A tryptophan on a surface loop was the landmark of this site on the low molecular weight protein-tyrosine-phosphatase of Erysipelothrix rhusiopathiae. The binder was an antibody Fv, and each variant was made from the running best and compared with it. All structures and binding effects described here were computed, and none was measured.

Target: MKHILFVCLGNICRSPMAEGIFKNLYGDQYVVGSAATSSWEHGNPVHPGTASILEEMGVSTDGLSSTQIKINDFYEYDYIIGMDKRNVENILKIAPKGTEHKVYLFLDLVDDLKGQEVPDPYYTGDFEETKNLILQGSHAWNQFLTKKE

Starting Fv: VH: DVQLQESGPSLVKPSQTLSLTCSVTGDSITDDPYSWIRKFPGNRLEYMGYVIYDGSAGYNPSLKSRISITRDTSKNQYYLDLNSVTTEDTATYYCANPPLLYWGQGTLVTVSA VL: DIVLTQSPATLSVTPGNSVSLSCRASQSLRNALHWYQQKSHESPRLLIKYASMLESGIPSRFSGSGSGTDFTLSINSVETEDFGMYFCQQHFEPPATFGGGTKLEIK

The two are predicted to dock like this:
Amino acid sequence: MKHILFVCLGNICRSPMAEGIFKNLYGDQYVVGSAATSSWEHGNPVHPGTASILEEMGVSTDGLSSTQIKINDFYEYDYIIGMDKRNVENILKIAPKGTEHKVYLFLDLVDDLKGQEVPDPYYTGDFEETKNLILQGSHAWNQFLTKKE
Amino acid sequence: DVQLQESGPSLVKPSQTLSLTCSVTGDSITDDPYSWIRKFPGNRLEYMGYVIYDGSAGYNPSLKSRISITRDTSKNQYYLDLNSVTTEDTATYYCANPPLLYWGQGTLVTVSA
Amino acid sequence: DIVLTQSPATLSVTPGNSVSLSCRASQSLRNALHWYQQKSHESPRLLIKYASMLESGIPSRFSGSGSGTDFTLSINSVETEDFGMYFCQQHFEPPATFGGGTKLEIK
């Protein structure tokens, strides 16, 4: 069973949405978590915009709170997936030797979105745009992961 | 901990550009968002805008045609430019990061002929 | 823009008594409402985040409650250091907005 960690700056908007959506679609096949590259939201709840998206899909936000990525996460997870290029850069800065190959950019597996980033709805205000990109990326990631089985 | 210090002129003439600097110590401006906020006479607070790690900025629509927020990571500074000021832009200006947790002490800018 | 209406504008209290400050939003914020204190000649200080979470280092006599459109900041047994301005602030949607403030003053 593959372990998958979604990572964004604050772990209140993008990565909790990805965690919730991925668990909802494929949860029995994977162990899924999320984390932040920064610490300033530590312990804070999911943003109400993300909570609304997940609740509309029937996904509970209970137990979701922001946590910063830790060194042990590189050993616990098989894939560590940044929502944007800065997330990936910061994950790689702390990656232990030999674990760098686990680090990916979320949309790289979507053919027409390779190299693109998931927008931060904290600043854009557009949680639906972020949801739609996360749905596309989640589908692509599941296809990739089932082929690697 | 983060320390923020605003600097710039205390007096600006109408129609000129108000330019302020926020100097940051104890943190890097590369990842954290940095914001400008102003407090008018009478205690009304207005969020002006932000800049993030890649230089992208977002502005309060009320100021969008007049405002620019930029950064210089080599100096650990970020900047506010407000064009075409009037006496109604007289306020105490603050910088803050991450969103609104650590605030500078503020700088009063008076717009007067 | 989301409008935050604070009441009362001024609240006079004798130290040792308890008070409640109101913030009402023009639309639901769910829990995305924060409270700040600003004393004379100081910058704003975060007290309560996400309607009810006490910020680290803030005395436990401060508490927040409410969700949706109606929010309350409560101060049990007001101390002399608590006098000053109190602002609510939302980050539910851009742009962030502030309430007009409540002045807490000695009776």
């Amino acid at each position: 069973m593959k372990h998958i960690l979604f990572v964004c700056l604050g772990n209140i908007c993008r990565s909790p949405m990805a965690e919730g959506i991925f668990k909802n679609l494929y949860g029995d096949q994977y162990v899924v978590g999320s984390a932040a590259t920064s610490s300033w939201e530590h312990g804070n709840p999911v943003h109400p915009g993300t909570a609304s998206i997940l609740e509309e899909m029937g996904v509970s936000t209970d137990g979701l709170s922001s946590t910063q990525i830790k060194i042990n996460d590189f050993y616990e997870y098989d894939y560590i997936i940044g929502m944007d290029k800065r997330n990936v850069e910061n994950i790689l800065k702390i990656a232990p030797k030999g674990t760098e190959h686990k680090v990916y950019l979320f949309l790289d597996l979507v053919d027409d979105l390779k190299g693109q980033e998931v927008p931060d709805p904290y600043y854009t205000g557009d949680f639906e745009e972020t949801k739609n990109l996360i749905l596309q990326g989640s589908h692509a990631w599941n296809q990739f992961l089932t082929k690697k089985e | 901990d983060v320390q923020l210090q605003e600097s710039g002129p205390s007096l600006v003439k109408p129609s000129q550009t108000l330019s302020l600097t926020c100097s940051v110590t104890g943190d890097s401006i590369t990842d954290d968002p940095y914001s400008w906020i102003r407090k008018f006479p009478g205690n009304r607070l207005e969020y002006m805008g932000y800049v993030i790690y890649d230089g992208s900025a977002g502005y309060n629509p009320s100021l969008k045609s007049r405002i620019s927020i930029t950064r210089d990571t080599s100096k650990n500074q970020y900047y506010l430019d407000l064009n075409s000021v009037t006496t109604e832009d007289t306020a105490t200006y603050y910088c803050a990061n991450p969103p609104l947790l650590y605030w500078g002490q503020g700088t009063l800018v008076t717009v007067s002929a | 823009d989301i409008v935050l209406t604070q009441s009362p504008a001024t609240l006079s209290v004798t130290p040792g008594n308890s008070v409640s400050l109101s913030c009402r939003a023009s639309q639901s914020l769910r829990n995305a409402l924060h409270w700040y204190q600003q004393k004379s000649h100081e910058s704003p200080r975060l007290l309560i985040k996400y309607a009810s979470m006490l910020e680290s280092g803030i005395p436990s006599r401060f508490s927040g409650s409410g969700s949706g459109t109606d929010f309350t900041l409560s101060i049990n047994s007001v101390e002399t250091e608590d006098f000053g301005m109190y602002f609510c602030q939302q980050h539910f949607e851009p742009p962030a907005t502030f309430g007009g403030g409540t002045k807490l003053e000695i009776k």

Numbering is sequential along each chain rather than by an antibody scheme. Binder residues are labelled heavy or light, and all others belong to the target.

At the start, heavy Pro98 and heavy Pro99 lay against that tryptophan, Trp40, while heavy Asp31 paired with Arg86. The light chain covered Asn44, Pro45 and Pro48, and the two chains shared the Tyr122–Tyr123 pair.

## Variant 1: light 30

Light R30K was predicted to be a probably neutral change. Arginine in this CDR-L1 position had rested on Pro48, hydrogen-bonded to Ser52 and formed a salt bridge with Glu55. The shorter lysine kept all but the bridge, suggesting that this ion pair contributed little. Arginine stayed.

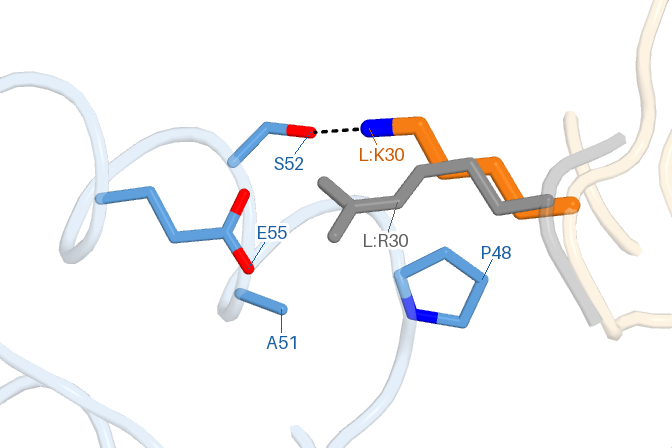
Light R30K near Pro48, Ser52 and Glu55, with the old side chain gray, the new one orange and target residues blue. Here and below, any dashes link polar atoms that lie close in one sampled model; the text counts only contacts that most of the models share.

## Variant 2: heavy 98

Modelled on the target, heavy P98Y was a probable improvement. The CDR-H3 proline had touched only Trp40, whereas tyrosine also reached Leu9, Glu41, Tyr122 and Tyr123, a broader footprint that plausibly explained the gain. Elsewhere, heavy Asp31 gained a salt bridge to Lys93 and light His91 a hydrogen bond to the Tyr122 backbone, while heavy Pro99 left Tyr122. The mutation was kept.

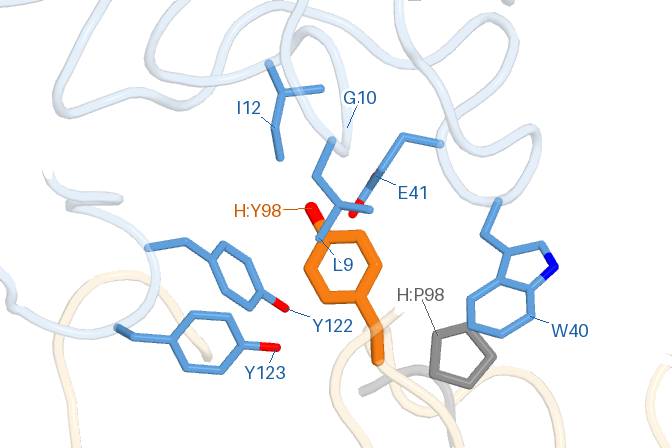
Heavy P98Y among target Leu9, Trp40, Glu41, Tyr122 and Tyr123.

## Variant 3: heavy 32, light 91

Computed against the running best, heavy D32N + light H91D was positive for binding. Heavy Asn32, in CDR-H1, lay on Trp40 as aspartate had. Light Asp91, in CDR-L3, preserved the backbone hydrogen bond to His47 and still packed against and bonded to Tyr122, but lost the bond to that residue's backbone. Heavy Tyr98 also left Tyr123. These contacts did not explain the gain. Both mutations were carried forward.

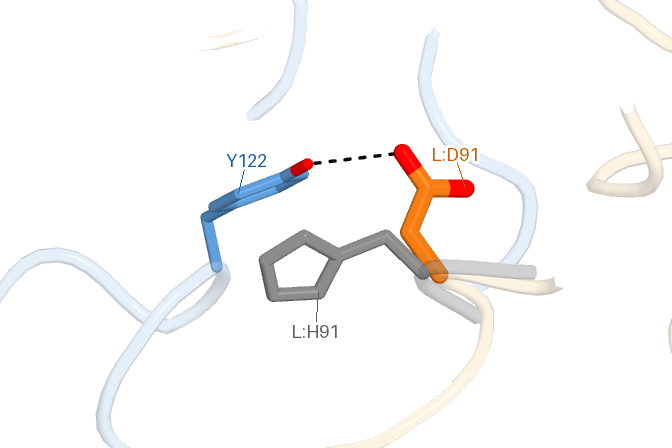
Light H91D beside target Tyr122.

## Variant 4: heavy 31 and 50

Heavy D31N + Y50F was, by prediction, probably a worse binder. Heavy Asp31 had formed salt bridges with Arg86 and Lys93, but neutral asparagine offered only a hydrogen bond to Lys93. In CDR-H2, phenylalanine met Tyr123 just as tyrosine had. The lost charge was thus the likelier cause, although neither mutation was tested alone. Both were dropped.

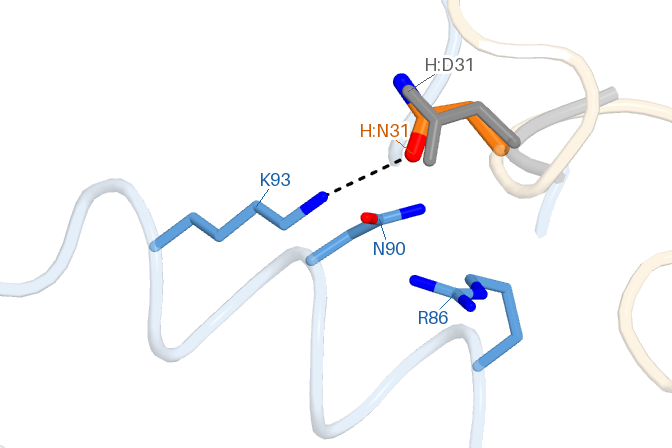
Heavy D31N with target Arg86, Asn90 and Lys93.

## Variant 5: light 30 and 50

On the target, light R30K + Y50F was modelled as a probable wash. Lysine again gave up Glu55 while holding Pro48 and Ser52. In CDR-L2, phenylalanine covered Asn44 and Pro45 as tyrosine had, so the hydroxyl appeared dispensable here. The running best stood.

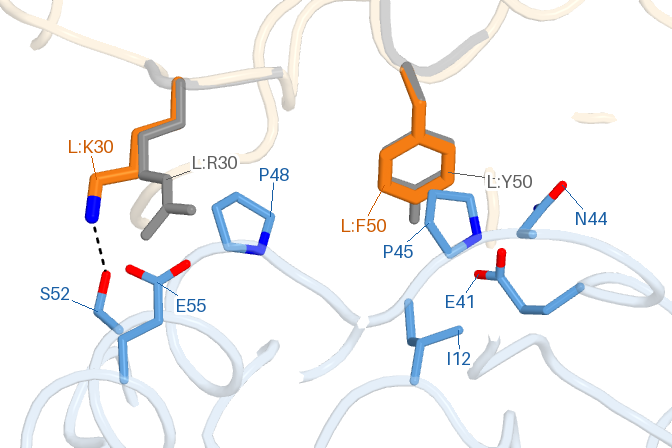
Light R30K + Y50F with target Asn44, Pro45, Pro48, Ser52 and Glu55.

## Variant 6: heavy 30 and 98

The computed outcome of heavy T30D + Y98G was positive for binding. Aspartate in CDR-H1 retained threonine's backbone hydrogen bond to Arg86 and added a salt bridge to it. Glycine surrendered tyrosine's packing on Leu9, Glu41 and Tyr122, merely grazing the target's aromatic rings, and heavy Pro99 lost Glu41. However, heavy Tyr34 settled on Trp40 and light Pro94 on Tyr123. The new ion pair, the repacking or both could have been responsible. Both mutations were kept.

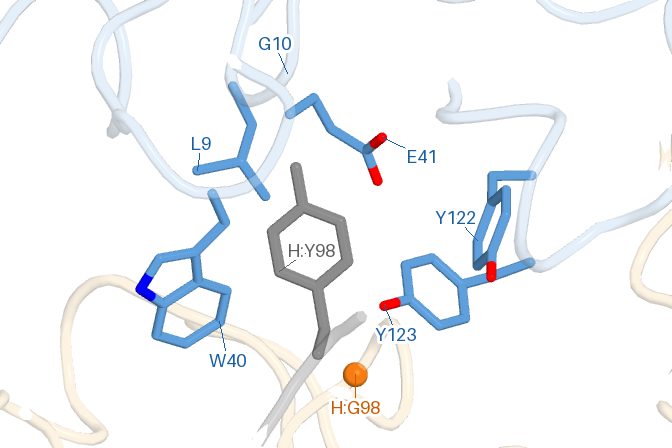
Heavy Y98G among target Leu9, Trp40, Glu41, Tyr122 and Tyr123.

## Variant 7: heavy 98, light 32

Heavy G98V + light A32P was predicted to be, in all likelihood, a far worse binder. Previously, heavy Gly98 had skimmed Trp40, Tyr122 and Tyr123, and light Ala32 in CDR-L1 had rested on Pro48. The variant could not be placed reliably on the target, leaving no contacts to interpret. Branched valine or rigid proline may have distorted a loop. Neither was retained.

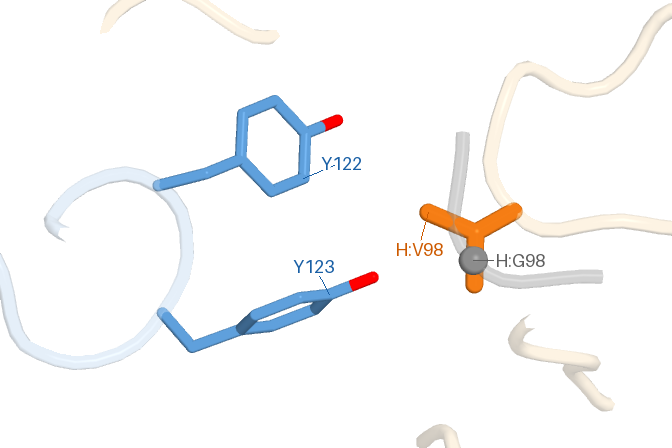
Heavy G98V with target Tyr122 and Tyr123.

## Variant 8: heavy 33, light 91

Heavy P33Y + light D91W was a probable wash in the modelled complex. Tyrosine in CDR-H1 took over proline's contacts with Leu9 and Tyr123. Tryptophan kept the backbone link to His47, bonded to the Tyr122 backbone and spread across Tyr122 and Tyr123. Heavy Tyr53 exchanged Glu117 for Leu9 and Asp84, while heavy Tyr102 left Trp40 and light Pro94 left Tyr123. Gains and losses may have cancelled, and the running best was unchanged.

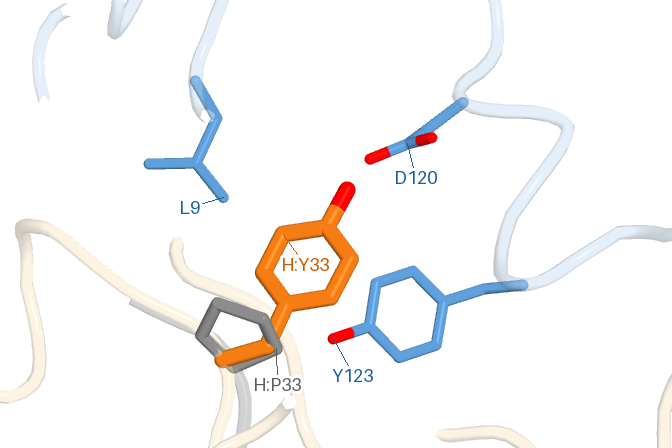
Heavy P33Y near target Leu9, Asp120 and Tyr123.

## Variant 9: heavy 97, light 50

Computed against the running best, heavy N97F + light Y50Q was negative for binding. Phenylalanine in CDR-H3 met Trp40 as asparagine had, but heavy Tyr34 and heavy Tyr102 lost that ring, perhaps through crowding. Glutamine stayed on Asn44 and Pro45, trading a hydrogen bond to Glu41 for one to the Pro45 backbone. Light Lys49 lost its bond to Asn44, though heavy Pro99 gained Tyr122. Either mutation could have been costly, and both were dropped.

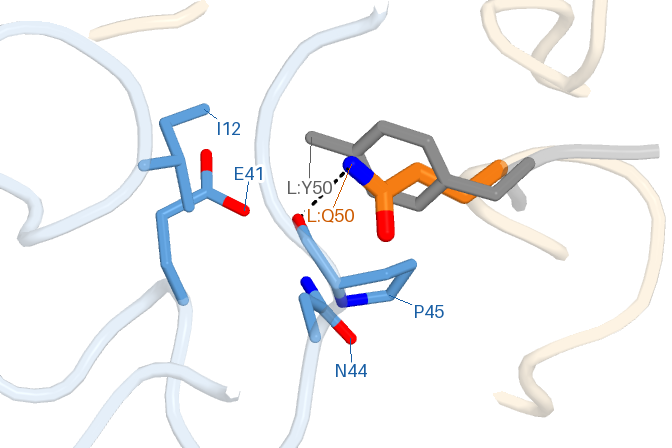
Light Y50Q beside target Glu41, Asn44 and Pro45.

## Variant 10: light 30 and 92

Prediction marked light R30T + F92S as probably a worse binder. Threonine still touched Pro48 but reached neither Ser52 nor Glu55. Serine in CDR-L3 lost phenylalanine's packing on Pro48 and only brushed His47, while light Pro94 left Tyr123. Since lysine had shed Glu55 without evident cost, the lost Ser52 bond and reduced nonpolar cover were likelier explanations. The pair was discarded.

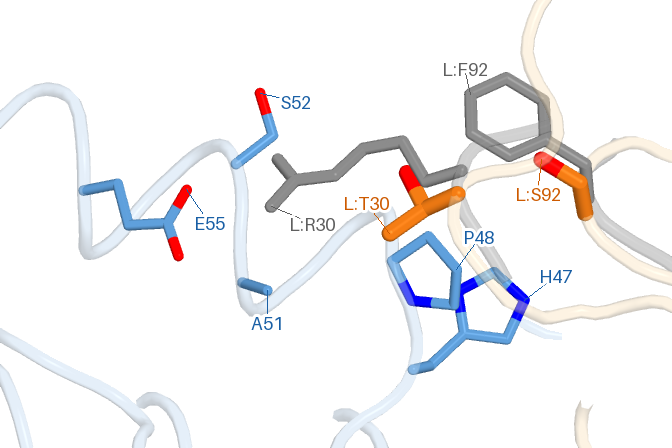
Light R30T + F92S with target His47, Pro48, Ser52 and Glu55.

## Variant 11: light 91 and 94

Modelled on the target, light D91Y + P94K was a probable impairment, and a large one. Tyrosine held His47 but lost aspartate's hydrogen bond and packing with Tyr122. Proline had lain on Tyr123 and Gly125, whereas lysine lay on Tyr123 and Thr124. New bonds from this lysine and heavy Tyr50 to the Tyr123 backbone did not compensate. Tryptophan had been tolerated at light 91, so losing Tyr122 or proline's restraint on CDR-L3 seemed a better explanation than bulk. Neither mutation was kept.

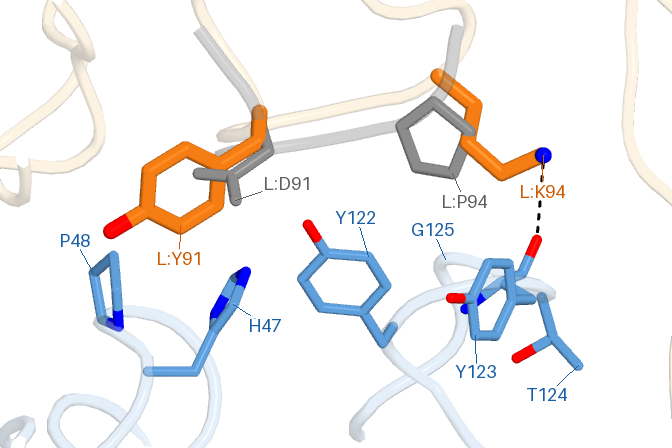
Light D91Y + P94K with target His47, Tyr122, Tyr123, Thr124 and Gly125.

## Variant 12: heavy 32, light 54

The computed outcome of heavy N32D + light L54R was flat for binding. Heavy 32 touched Trp40 with either side chain, and light 54 in CDR-L2 made no lasting target contact before or after. The reversal hinted that light H91D had mattered more in variant 3, although the background had since changed. The running best stood.

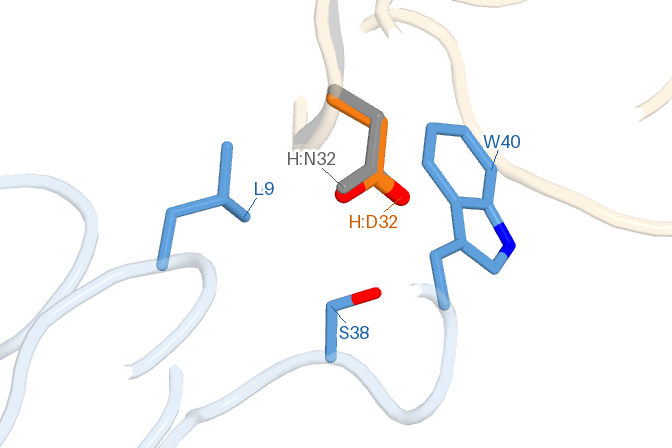
Heavy N32D near target Leu9, Ser38 and Trp40.

## Variant 13: heavy 52 and 98

Heavy I52S + G98L was, by prediction, probably a much worse binder. Serine in CDR-H2 lost isoleucine's faint contact with Tyr123. Leucine pressed on Tyr122 and Tyr123, which glycine had only skimmed, and light Pro94 left Tyr123. Heavy Tyr53 exchanged Glu117 for Leu9, Arg14 and Asp84. The contacts did not account for so large a decline. Leucine's shape may have fitted poorly, but size alone was an unlikely cause, as tyrosine had earlier been accommodated. Both mutations were dropped.

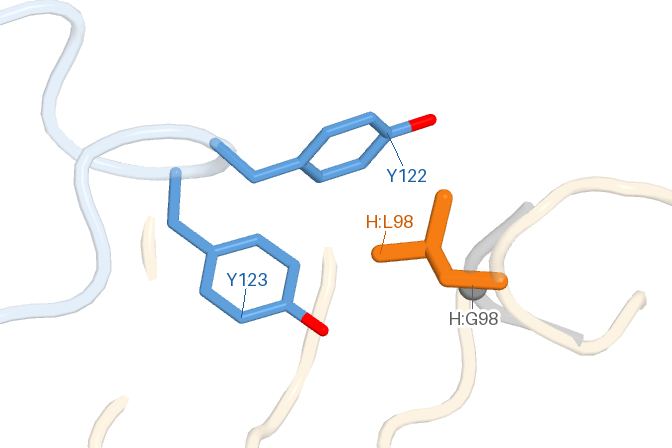
Heavy G98L beside target Tyr122 and Tyr123.

## Variant 14: heavy 52, light 92

On the target, heavy I52Y + light F92L was modelled as a probable improvement. Where isoleucine had scarcely reached Tyr123, tyrosine lay against it and Asp120 and hydrogen-bonded to Arg14 and Asp120. Leucine preserved phenylalanine's contact with Pro48. Heavy Tyr53 and light Pro94 changed partners as in variant 13, so those shifts alone seemed insufficient. The new tyrosine, offering a ring and a hydroxyl to a partly aromatic, partly charged patch, was the likeliest contributor, though it was not tested alone. Both mutations were kept.

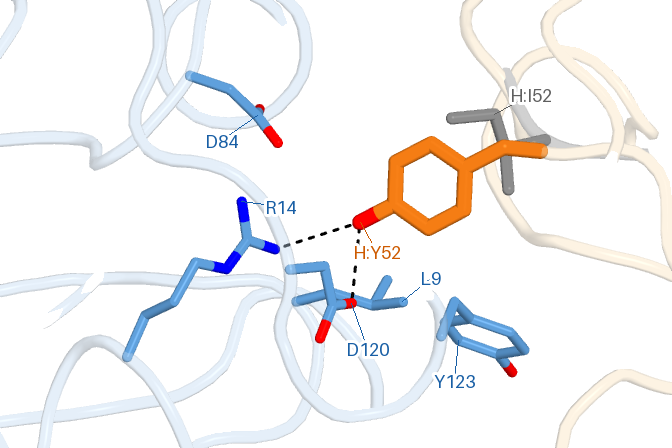
Heavy I52Y with target Arg14, Asp120 and Tyr123.

## Variant 15: heavy 53, light 92

Computed against the running best, heavy Y53W + light L92M was negative for binding. Tryptophan in CDR-H2 stayed on Asp84 and Arg86 but lost tyrosine's contact with Leu9 and its hydrogen bonds to Arg14 and Asp84. Heavy Tyr52 also lost its bond to Arg14. Methionine covered Pro48 as leucine had, which pointed to the broken polar network as the cause. Neither mutation was retained.

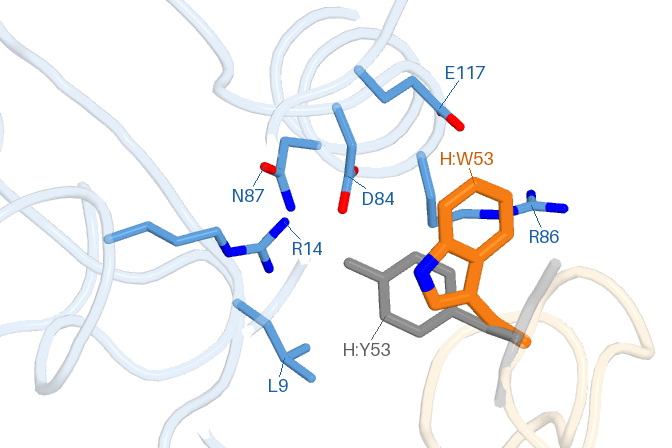
Heavy Y53W among target Leu9, Arg14, Asp84 and Arg86.

## The resulting design

Variant 14 was the overall best, with far better predicted binding than the start. It carried heavy T30D + D32N + I52Y + P98G and light H91D + F92L.

Final Fv: VH: DVQLQESGPSLVKPSQTLSLTCSVTGDSIDDNPYSWIRKFPGNRLEYMGYVYYDGSAGYNPSLKSRISITRDTSKNQYYLDLNSVTTEDTATYYCANGPLLYWGQGTLVTVSA VL: DIVLTQSPATLSVTPGNSVSLSCRASQSLRNALHWYQQKSHESPRLLIKYASMLESGIPSRFSGSGSGTDFTLSINSVETEDFGMYFCQQDLEPPATFGGGTKLEIK

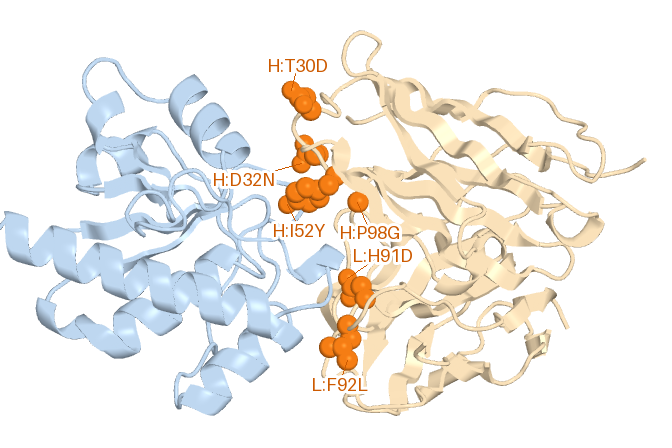
The final complex, with the target pale blue, the binder pale orange and side chains that differ from the start as orange spheres.

Although most mutations were judged in pairs, the predictions favored aspartates at heavy 30 and 31 facing Arg86, and tyrosines at heavy 52 and 53 bonding to Arg14, Asp84 and Asp120. Trp40 was enclosed by a group that included heavy Asn32, heavy Tyr34, heavy Asn97, heavy Pro99 and heavy Tyr102. Glycine or tyrosine served at heavy 98.

On the light chain, they favored a long basic residue at 30 reaching Ser52, an aromatic ring at 50 over Asn44 and Pro45, a residue at 91 that held Tyr122, such as aspartate, and a hydrophobic one at 92 against Pro48. They argued against variants that neutralized heavy 31, put tryptophan at heavy 53, phenylalanine at heavy 97 or valine or leucine at heavy 98, placed small polar residues at light 30 and 92, introduced proline at light 32, or removed it from light 94.